Student: A phenylalanine sits amid a hydrophobic patch on our target, a sugar ABC transporter substrate-binding protein from Photobacterium.

The target sequence is: MVSRKLTPAVRDTVKLQGSYWGIPLIQGNFLLLYYNKKYVQHPATDFNDIILAKNQFIKKNIMPMGWNYNDMYYFMPFLSAFDGQPITNGKITLNTPAMIQALKYYHYLADQGIVNPECDYRCSQLDFVNGKSAYSINGDWAYHDLKNMLGSDLGVALLPKVDGKVMHPMSSTFVLALPNYTQHAKIMQHLIKEFSEFVQQQDNQRLVYEKTQLLPISRAYFQELSKKAKGDSLVMFQQMALTEPMPSVLNMSIAWQALAIGFQRYQAGATAEYSATHMQNMAIEQLEKLDKK

The starting minibinder is: SEIDPDDLVLLFTDKNGELRAVPLSSVEPVRSFLRNGPQAEDVYGSTKDMTPEQKMRVYVEALGLSWERFQEFRRRR

A model of the two together, with the target as the first chain:
Amino acid sequence: MVSRKLTPAVRDTVKLQGSYWGIPLIQGNFLLLYYNKKYVQHPATDFNDIILAKNQFIKKNIMPMGWNYNDMYYFMPFLSAFDGQPITNGKITLNTPAMIQALKYYHYLADQGIVNPECDYRCSQLDFVNGKSAYSINGDWAYHDLKNMLGSDLGVALLPKVDGKVMHPMSSTFVLALPNYTQHAKIMQHLIKEFSEFVQQQDNQRLVYEKTQLLPISRAYFQELSKKAKGDSLVMFQQMALTEPMPSVLNMSIAWQALAIGFQRYQAGATAEYSATHMQNMAIEQLEKLDKK
Amino acid sequence: SEIDPDDLVLLFTDKNGELRAVPLSSVEPVRSFLRNGPQAEDVYGSTKDMTPEQKMRVYVEALGLSWERFQEFRRRR
């Protein structure tokens, strides 16, 4: 299922209501470290340890790792490890020491031969399930299919540290909303209120979790599940606790596009310093164009 | 292919920073999207001609919950 962009009418209705009539329901879409237990007994906790161990994989004609390398969703955790963010206090913060460090370390991983920088999502997933890579960075959304394909050989771990620094992958909060809430008949408004209260009950949050494998937004139930969780589920709760929510603001969309373009220039041979400057200038220029309208 | 503004939707920010919506008009499209993320195919139904209670049953069952348990919840209030 491909998500649909909001039509202008729906988007305007959703924005006009401000906070929207909406309930944070579930959260997910965060990155994890998957590993193949045939090649890895104890998953690495730092990328430096994977670099040190890479030859045991390479001599078997196995890539140490694979992921959708050129997609900024996979780069963002590295930026976060150096305490960088695309937006800070409403301002574009792409030209920072954190960005330069993240770009250099990310490129260094490819230079060390632990990841193929030309591999996309499908390439990295197929290589992993076919036993051609020892590790893969992929999202919680991939767990069910990977588990079905690898069975007991599938390992799940926290994302490795970047030179001792914890990565904070992005996550999505899924919000239940009715765009034209106040314009609906009173009976519908009451049913929606009752539905929201029903879904927020801990027993029902548990059932939604069991059916969807997505983590509950209820803080009390999240803590209860995390205390009782074992195996792969425990890792998912631990990784979720380290995520940063994806901002849903216009400036973030502009910053994201500028980041992607500047990143491609770095991959093509520009310096990290030039690439960070280019990202920042592009984002500022786009914001200025919107302000003139 | 447009989202019906009268449908209950699940809003989220996608991996590209774009605000997206998935209508809760059928069980399978929601579960497929939640499982497959941005790689999922778009499949959904419409609740346009349904009564409020018919819509609510669709929404309850789309999340994998029981319509009977929802009605029981309502009675205890």

How do they meet?

Tutor: That residue, target Phe195, touches the binder's second and third helices. The binder's first strand pairs with target Val175 and Ala177 through backbone hydrogen bonds. All structures and binding changes here are computed predictions, not laboratory measurements. Each variant mutates the parent sequence, meaning the best binder so far.

Student: What happens with p.Asp6Phe, p.Leu8Glu, p.Leu10Met and p.Leu63Val?

Tutor: Predicted affinity is about unchanged, so the parent sequence stays. The binder shifts, and its position 8 loses hydrophobic contacts, including target Leu176 and Ile192. Binder Arg69 gains a hydrogen bond to target Asn204, which may compensate.

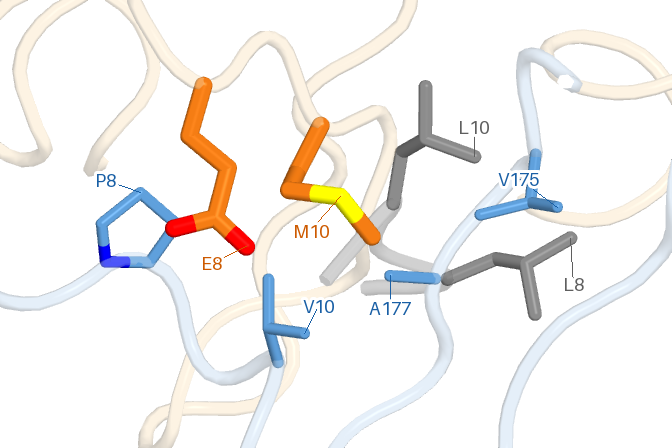
Mutations p.Leu8Glu and p.Leu10Met near target Val175 and Ala177, with old side chains gray, new ones orange and target residues blue. These views use one predicted model apiece and draw its polar contacts as dashes; the text goes by what most predictions agree on, which may be fewer bonds.

Student: And p.Leu8Lys, p.Arg35Glu, p.Asp42Met and p.Glu53Ser?

Tutor: Predicted affinity falls, and the binder cannot be placed reliably. Of these residues, only Leu8 has substantial target contacts in the parent sequence. Lysine may suit that greasy patch poorly, but the previous variant tolerates glutamate there, so charge alone is no explanation.

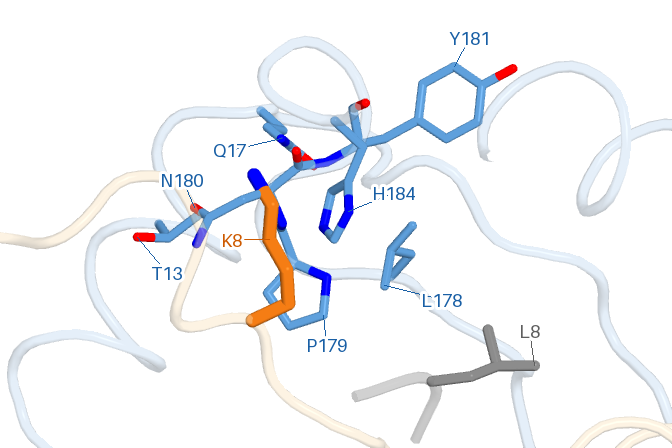
Mutation p.Leu8Lys near target Leu178 and Pro179.

Student: What about p.Leu10Tyr, p.Gly17Asp, p.Phe33Val and p.Pro52Tyr?

Tutor: Predicted affinity holds roughly steady, and the mutations are not kept. Binder positions 10 and 33 lose their close fit against target Phe174, while position 52 still meets target Met188. Some loosening here seems tolerable.

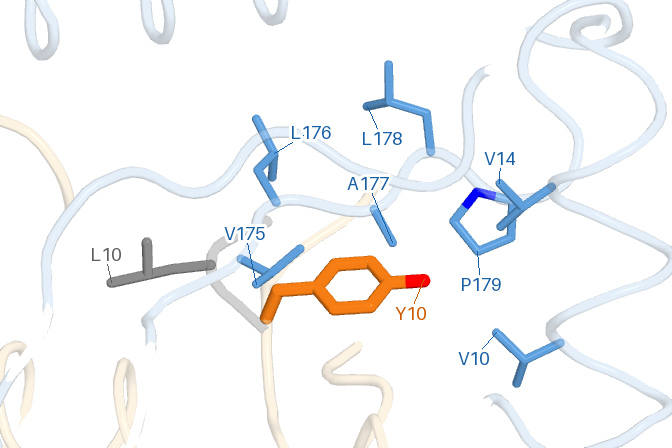
Mutation p.Leu10Tyr beside target Val175 and Leu176.

Student: How do p.Ile3Val, p.Leu11Lys, p.Leu65Asp and p.Arg77His fare?

Tutor: They are expected to hurt, and no dependable complex emerges. In the parent sequence, Leu65 nestles against target Phe198, Leu207 and Val208, and Arg77 forms a salt bridge with target Glu197. Burying aspartate or losing that bridge could each contribute.

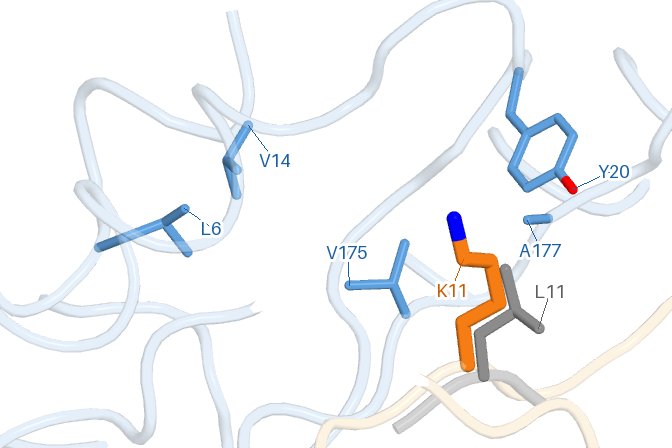
Mutation p.Leu11Lys near target Tyr20, Val175 and Ala177.

Student: What does p.Ser66Tyr do alone?

Tutor: Predicted affinity falls sharply, leaving the binder's placement uncertain. Its Ser66 only grazes target Phe198, so contacts don't explain this. Perhaps the loop cannot accommodate a bulky ring.

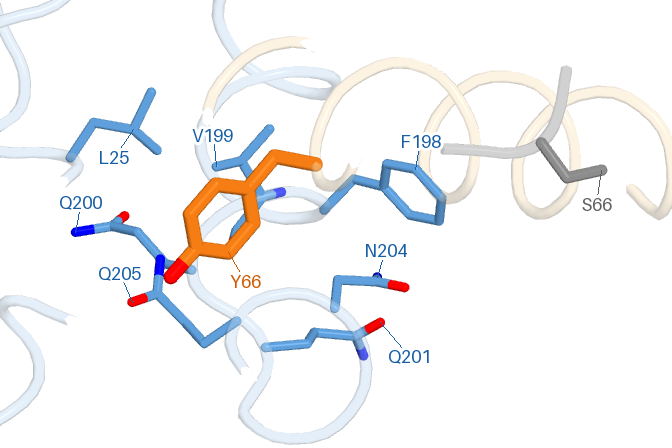
Mutation p.Ser66Tyr near target Phe198 and Asn204.

Student: And p.Ser66Tyr together with p.Phe12Ser, p.Leu19Thr and p.Leu63Val?

Tutor: Again predicted affinity falls steeply, with no trustworthy arrangement. The tyrosine could suffice, though the other mutations also shrink or make polar side chains that rest on target Phe174, Leu6 and Phe195.

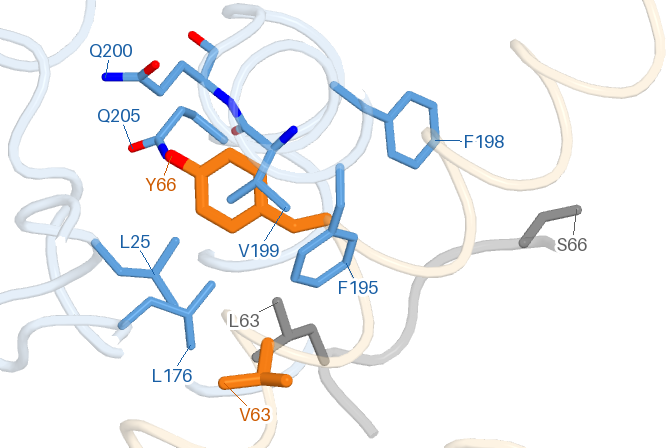
Mutations p.Ser66Tyr and p.Leu63Val near target Leu25, Phe195 and Phe198.

Student: What about p.Tyr59Met?

Tutor: Predicted affinity rises greatly, and this becomes the parent sequence. Tyrosine touches target Phe195, whereas methionine also reaches target Leu25 and Leu176. A flexible, nonpolar chain probably fits this patch better than a rigid ring bearing a hydroxyl. Binder Pro5 and Asp6 also gain hydrogen bonds to target Asn180.

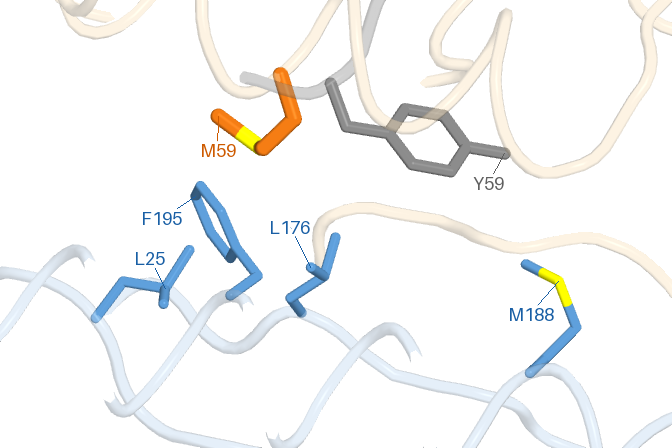
Mutation p.Tyr59Met among target Leu25, Leu176 and Phe195.

Student: How does p.Arg35Asn compare?

Tutor: It is expected to hurt. Arginine brushes target Trp141 and Lys211, and asparagine only the former, which explains little. Elsewhere, binder Met56 loses contact with target Leu176, so the cost may be indirect.

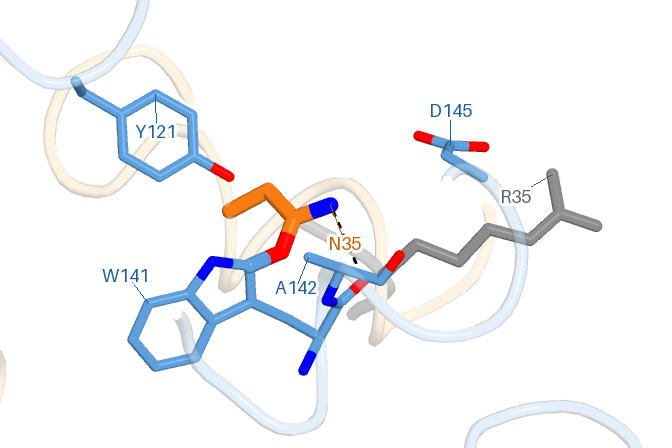
Mutation p.Arg35Asn near target Trp141 and Asp145.

Student: And p.Pro5Leu, p.Leu11Ile, p.Asn36Tyr and p.Gly37Ala?

Tutor: Predicted affinity falls. Binder Ile11 preserves the strand pairing and Tyr36 reaches target Thr212, but position 5 loses its backbone hydrogen bond with target Asn180. That loss may matter, although no mutation is isolated.

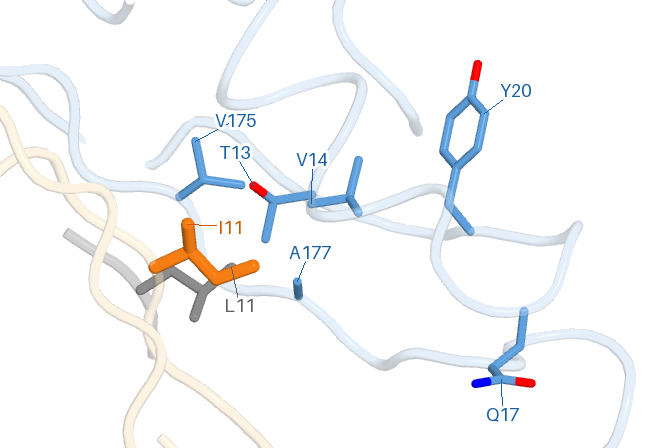
Mutation p.Leu11Ile beside target Val175 and Ala177.

Student: What comes of p.Pro5Glu, p.Val9Ile, p.Arg31Leu and p.Phe33Tyr?

Tutor: This set is expected to hurt. Binder Ile9 stays paired with target Ala177, but the hydrogen bonds to target Asn180 disappear, and binder Tyr33 only skims target Phe174. Proline's rigidity may help hold the binder's loop in position.

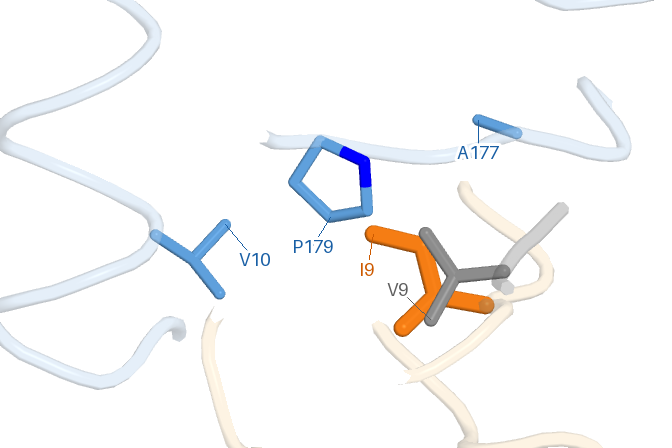
Mutation p.Val9Ile beside target Ala177 and Pro179.

Student: What about p.Pro5Asp, p.Pro38Phe, p.Gln39Ile and p.Arg69Glu?

Tutor: Predicted affinity falls here too. Binder position 5 trades its hydrogen bond with target Asn180 for one with His184. Binder positions 38 and 39 give up their contacts with target Asn29, Tyr121 and Trp141. Either loop could be responsible.

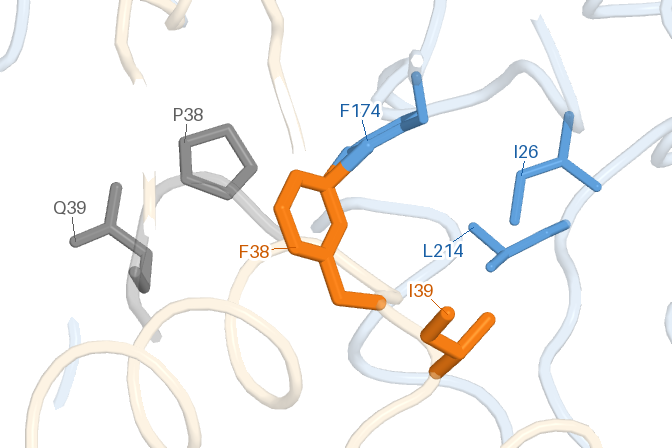
Mutations p.Pro38Phe and p.Gln39Ile with target Phe174 and Leu214.

Student: And p.Lys15Ser, p.Asn16Tyr, p.Arg31Lys and p.Leu65Glu?

Tutor: They are expected to hurt badly, and the binder has no reliable position. Its Leu65 again becomes an acid, probably costly to bury among hydrophobic neighbours. Serine also cannot reproduce the salt bridge from binder Lys15 to target Asp71.

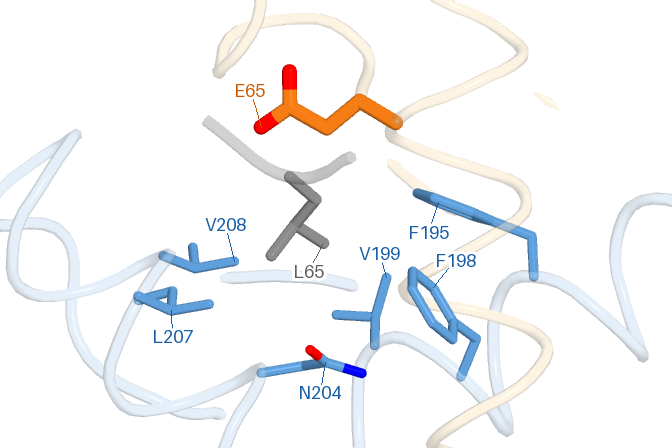
Mutation p.Leu65Glu near target Phe198, Leu207 and Val208.

Student: How do p.Leu11Ile, p.Phe12Gln, p.Lys15Gly and p.Pro23Ala fare?

Tutor: They are expected to help, and all four join Met59 in the parent sequence. Binder Gln12 still lies against target Phe174, while its amide adds a hydrogen bond to target Asn29, a plausible but unisolated source of the gain. Binder Ile11 keeps the strand pairing, and Ala23 makes no lasting contact. Gly15 gives up the bridge to target Asp71, which therefore seems dispensable.

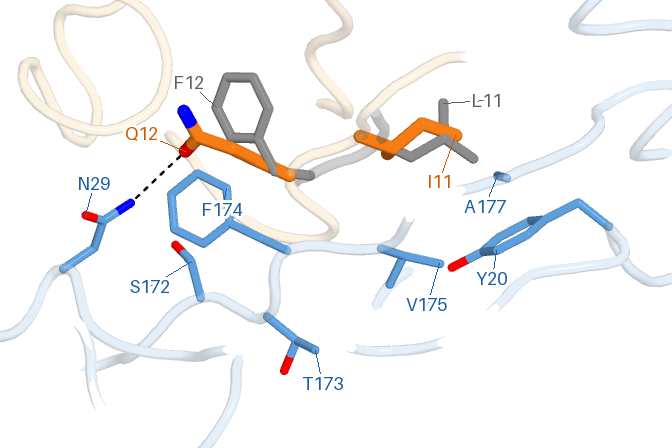
Mutations p.Leu11Ile and p.Phe12Gln near target Asn29, Phe174 and Val175.

Student: What happens with p.Ile11Val, p.Gly37Tyr, p.Pro52Glu and p.Phe73Asn?

Tutor: Predicted affinity falls. The binder's smaller Val11 no longer reaches target Ala177, its Asn73 loses target Glu197, and its Pro5 loses the bond to target Asn180. New contacts, including a hydrogen bond from Asn73 to target Gln201, apparently don't make up for this.

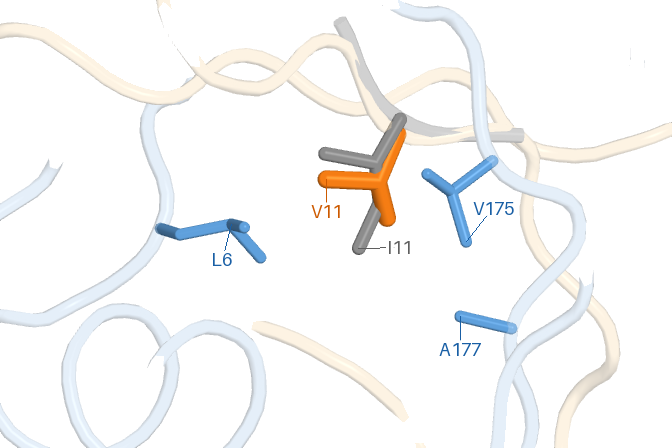
Mutation p.Ile11Val near target Val175 and Ala177.

Student: And p.Leu10Thr, p.Gln12Ala, p.Asn36Ser and p.Tyr44Phe?

Tutor: Predicted affinity falls a long way. The binder shifts, and its Thr10 loses leucine's contact with target Phe174. Binder Ala12 and Phe44 lack the polar groups that bond to target Asn29 and the backbone of target Lys5. These losses may add up.

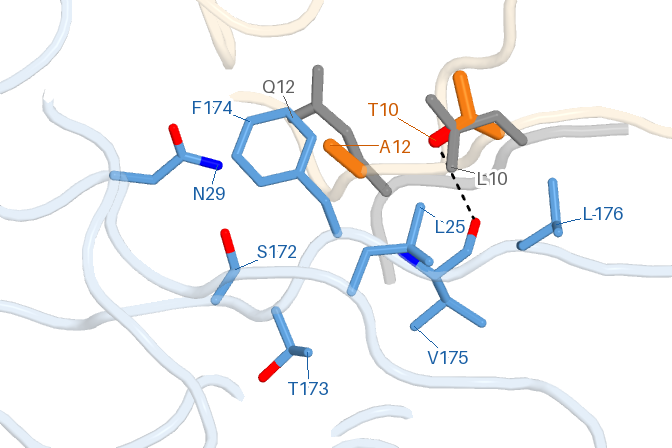
Mutations p.Gln12Ala and p.Leu10Thr near target Asn29, Phe174 and Leu176.

Student: Which design is best overall?

Tutor: The one carrying p.Leu11Ile, p.Phe12Gln, p.Lys15Gly, p.Pro23Ala and p.Tyr59Met. Its predicted affinity is far above the start's, and its interface is modelled with confidence.

Its sequence is: SEIDPDDLVLIQTDGNGELRAVALSSVEPVRSFLRNGPQAEDVYGSTKDMTPEQKMRVMVEALGLSWERFQEFRRRR

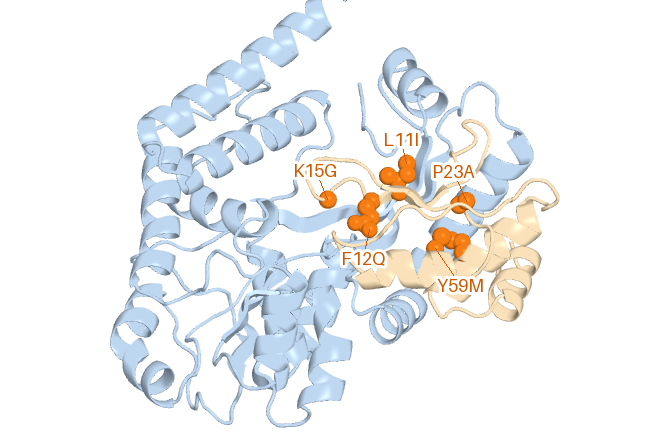
The final complex, with the target pale blue, the binder pale orange and side chains that differ from the start as orange spheres.

Student: So what does this target want from a binder?

Tutor: The predictions favor hydrophobic cover over target Leu176, Phe195 and Phe198, supplied by binder Met56, Met59, Val60, Leu63, Leu65, Phe70 and Phe73. Flexible methionine at 59 is the clearest single gain. At the rim, binder Arg74 and Arg77 pair with target Glu194 and Glu197.

They also favor backbone pairing from binder Pro5, Val9, Ile11 and Thr13 to target Asn180, Ala177, Val175 and Thr173. Leucine or isoleucine suits binder position 11, and position 12 appears to suit a side chain that both touches target Phe174 and hydrogen bonds to target Asn29.

In the binder, they argue against tyrosine at 66 and asparagine at 35, even though both positions scarcely touch the target. Acids at 65 and replacements for Pro5 also look worth avoiding, though that evidence comes only from combined mutations.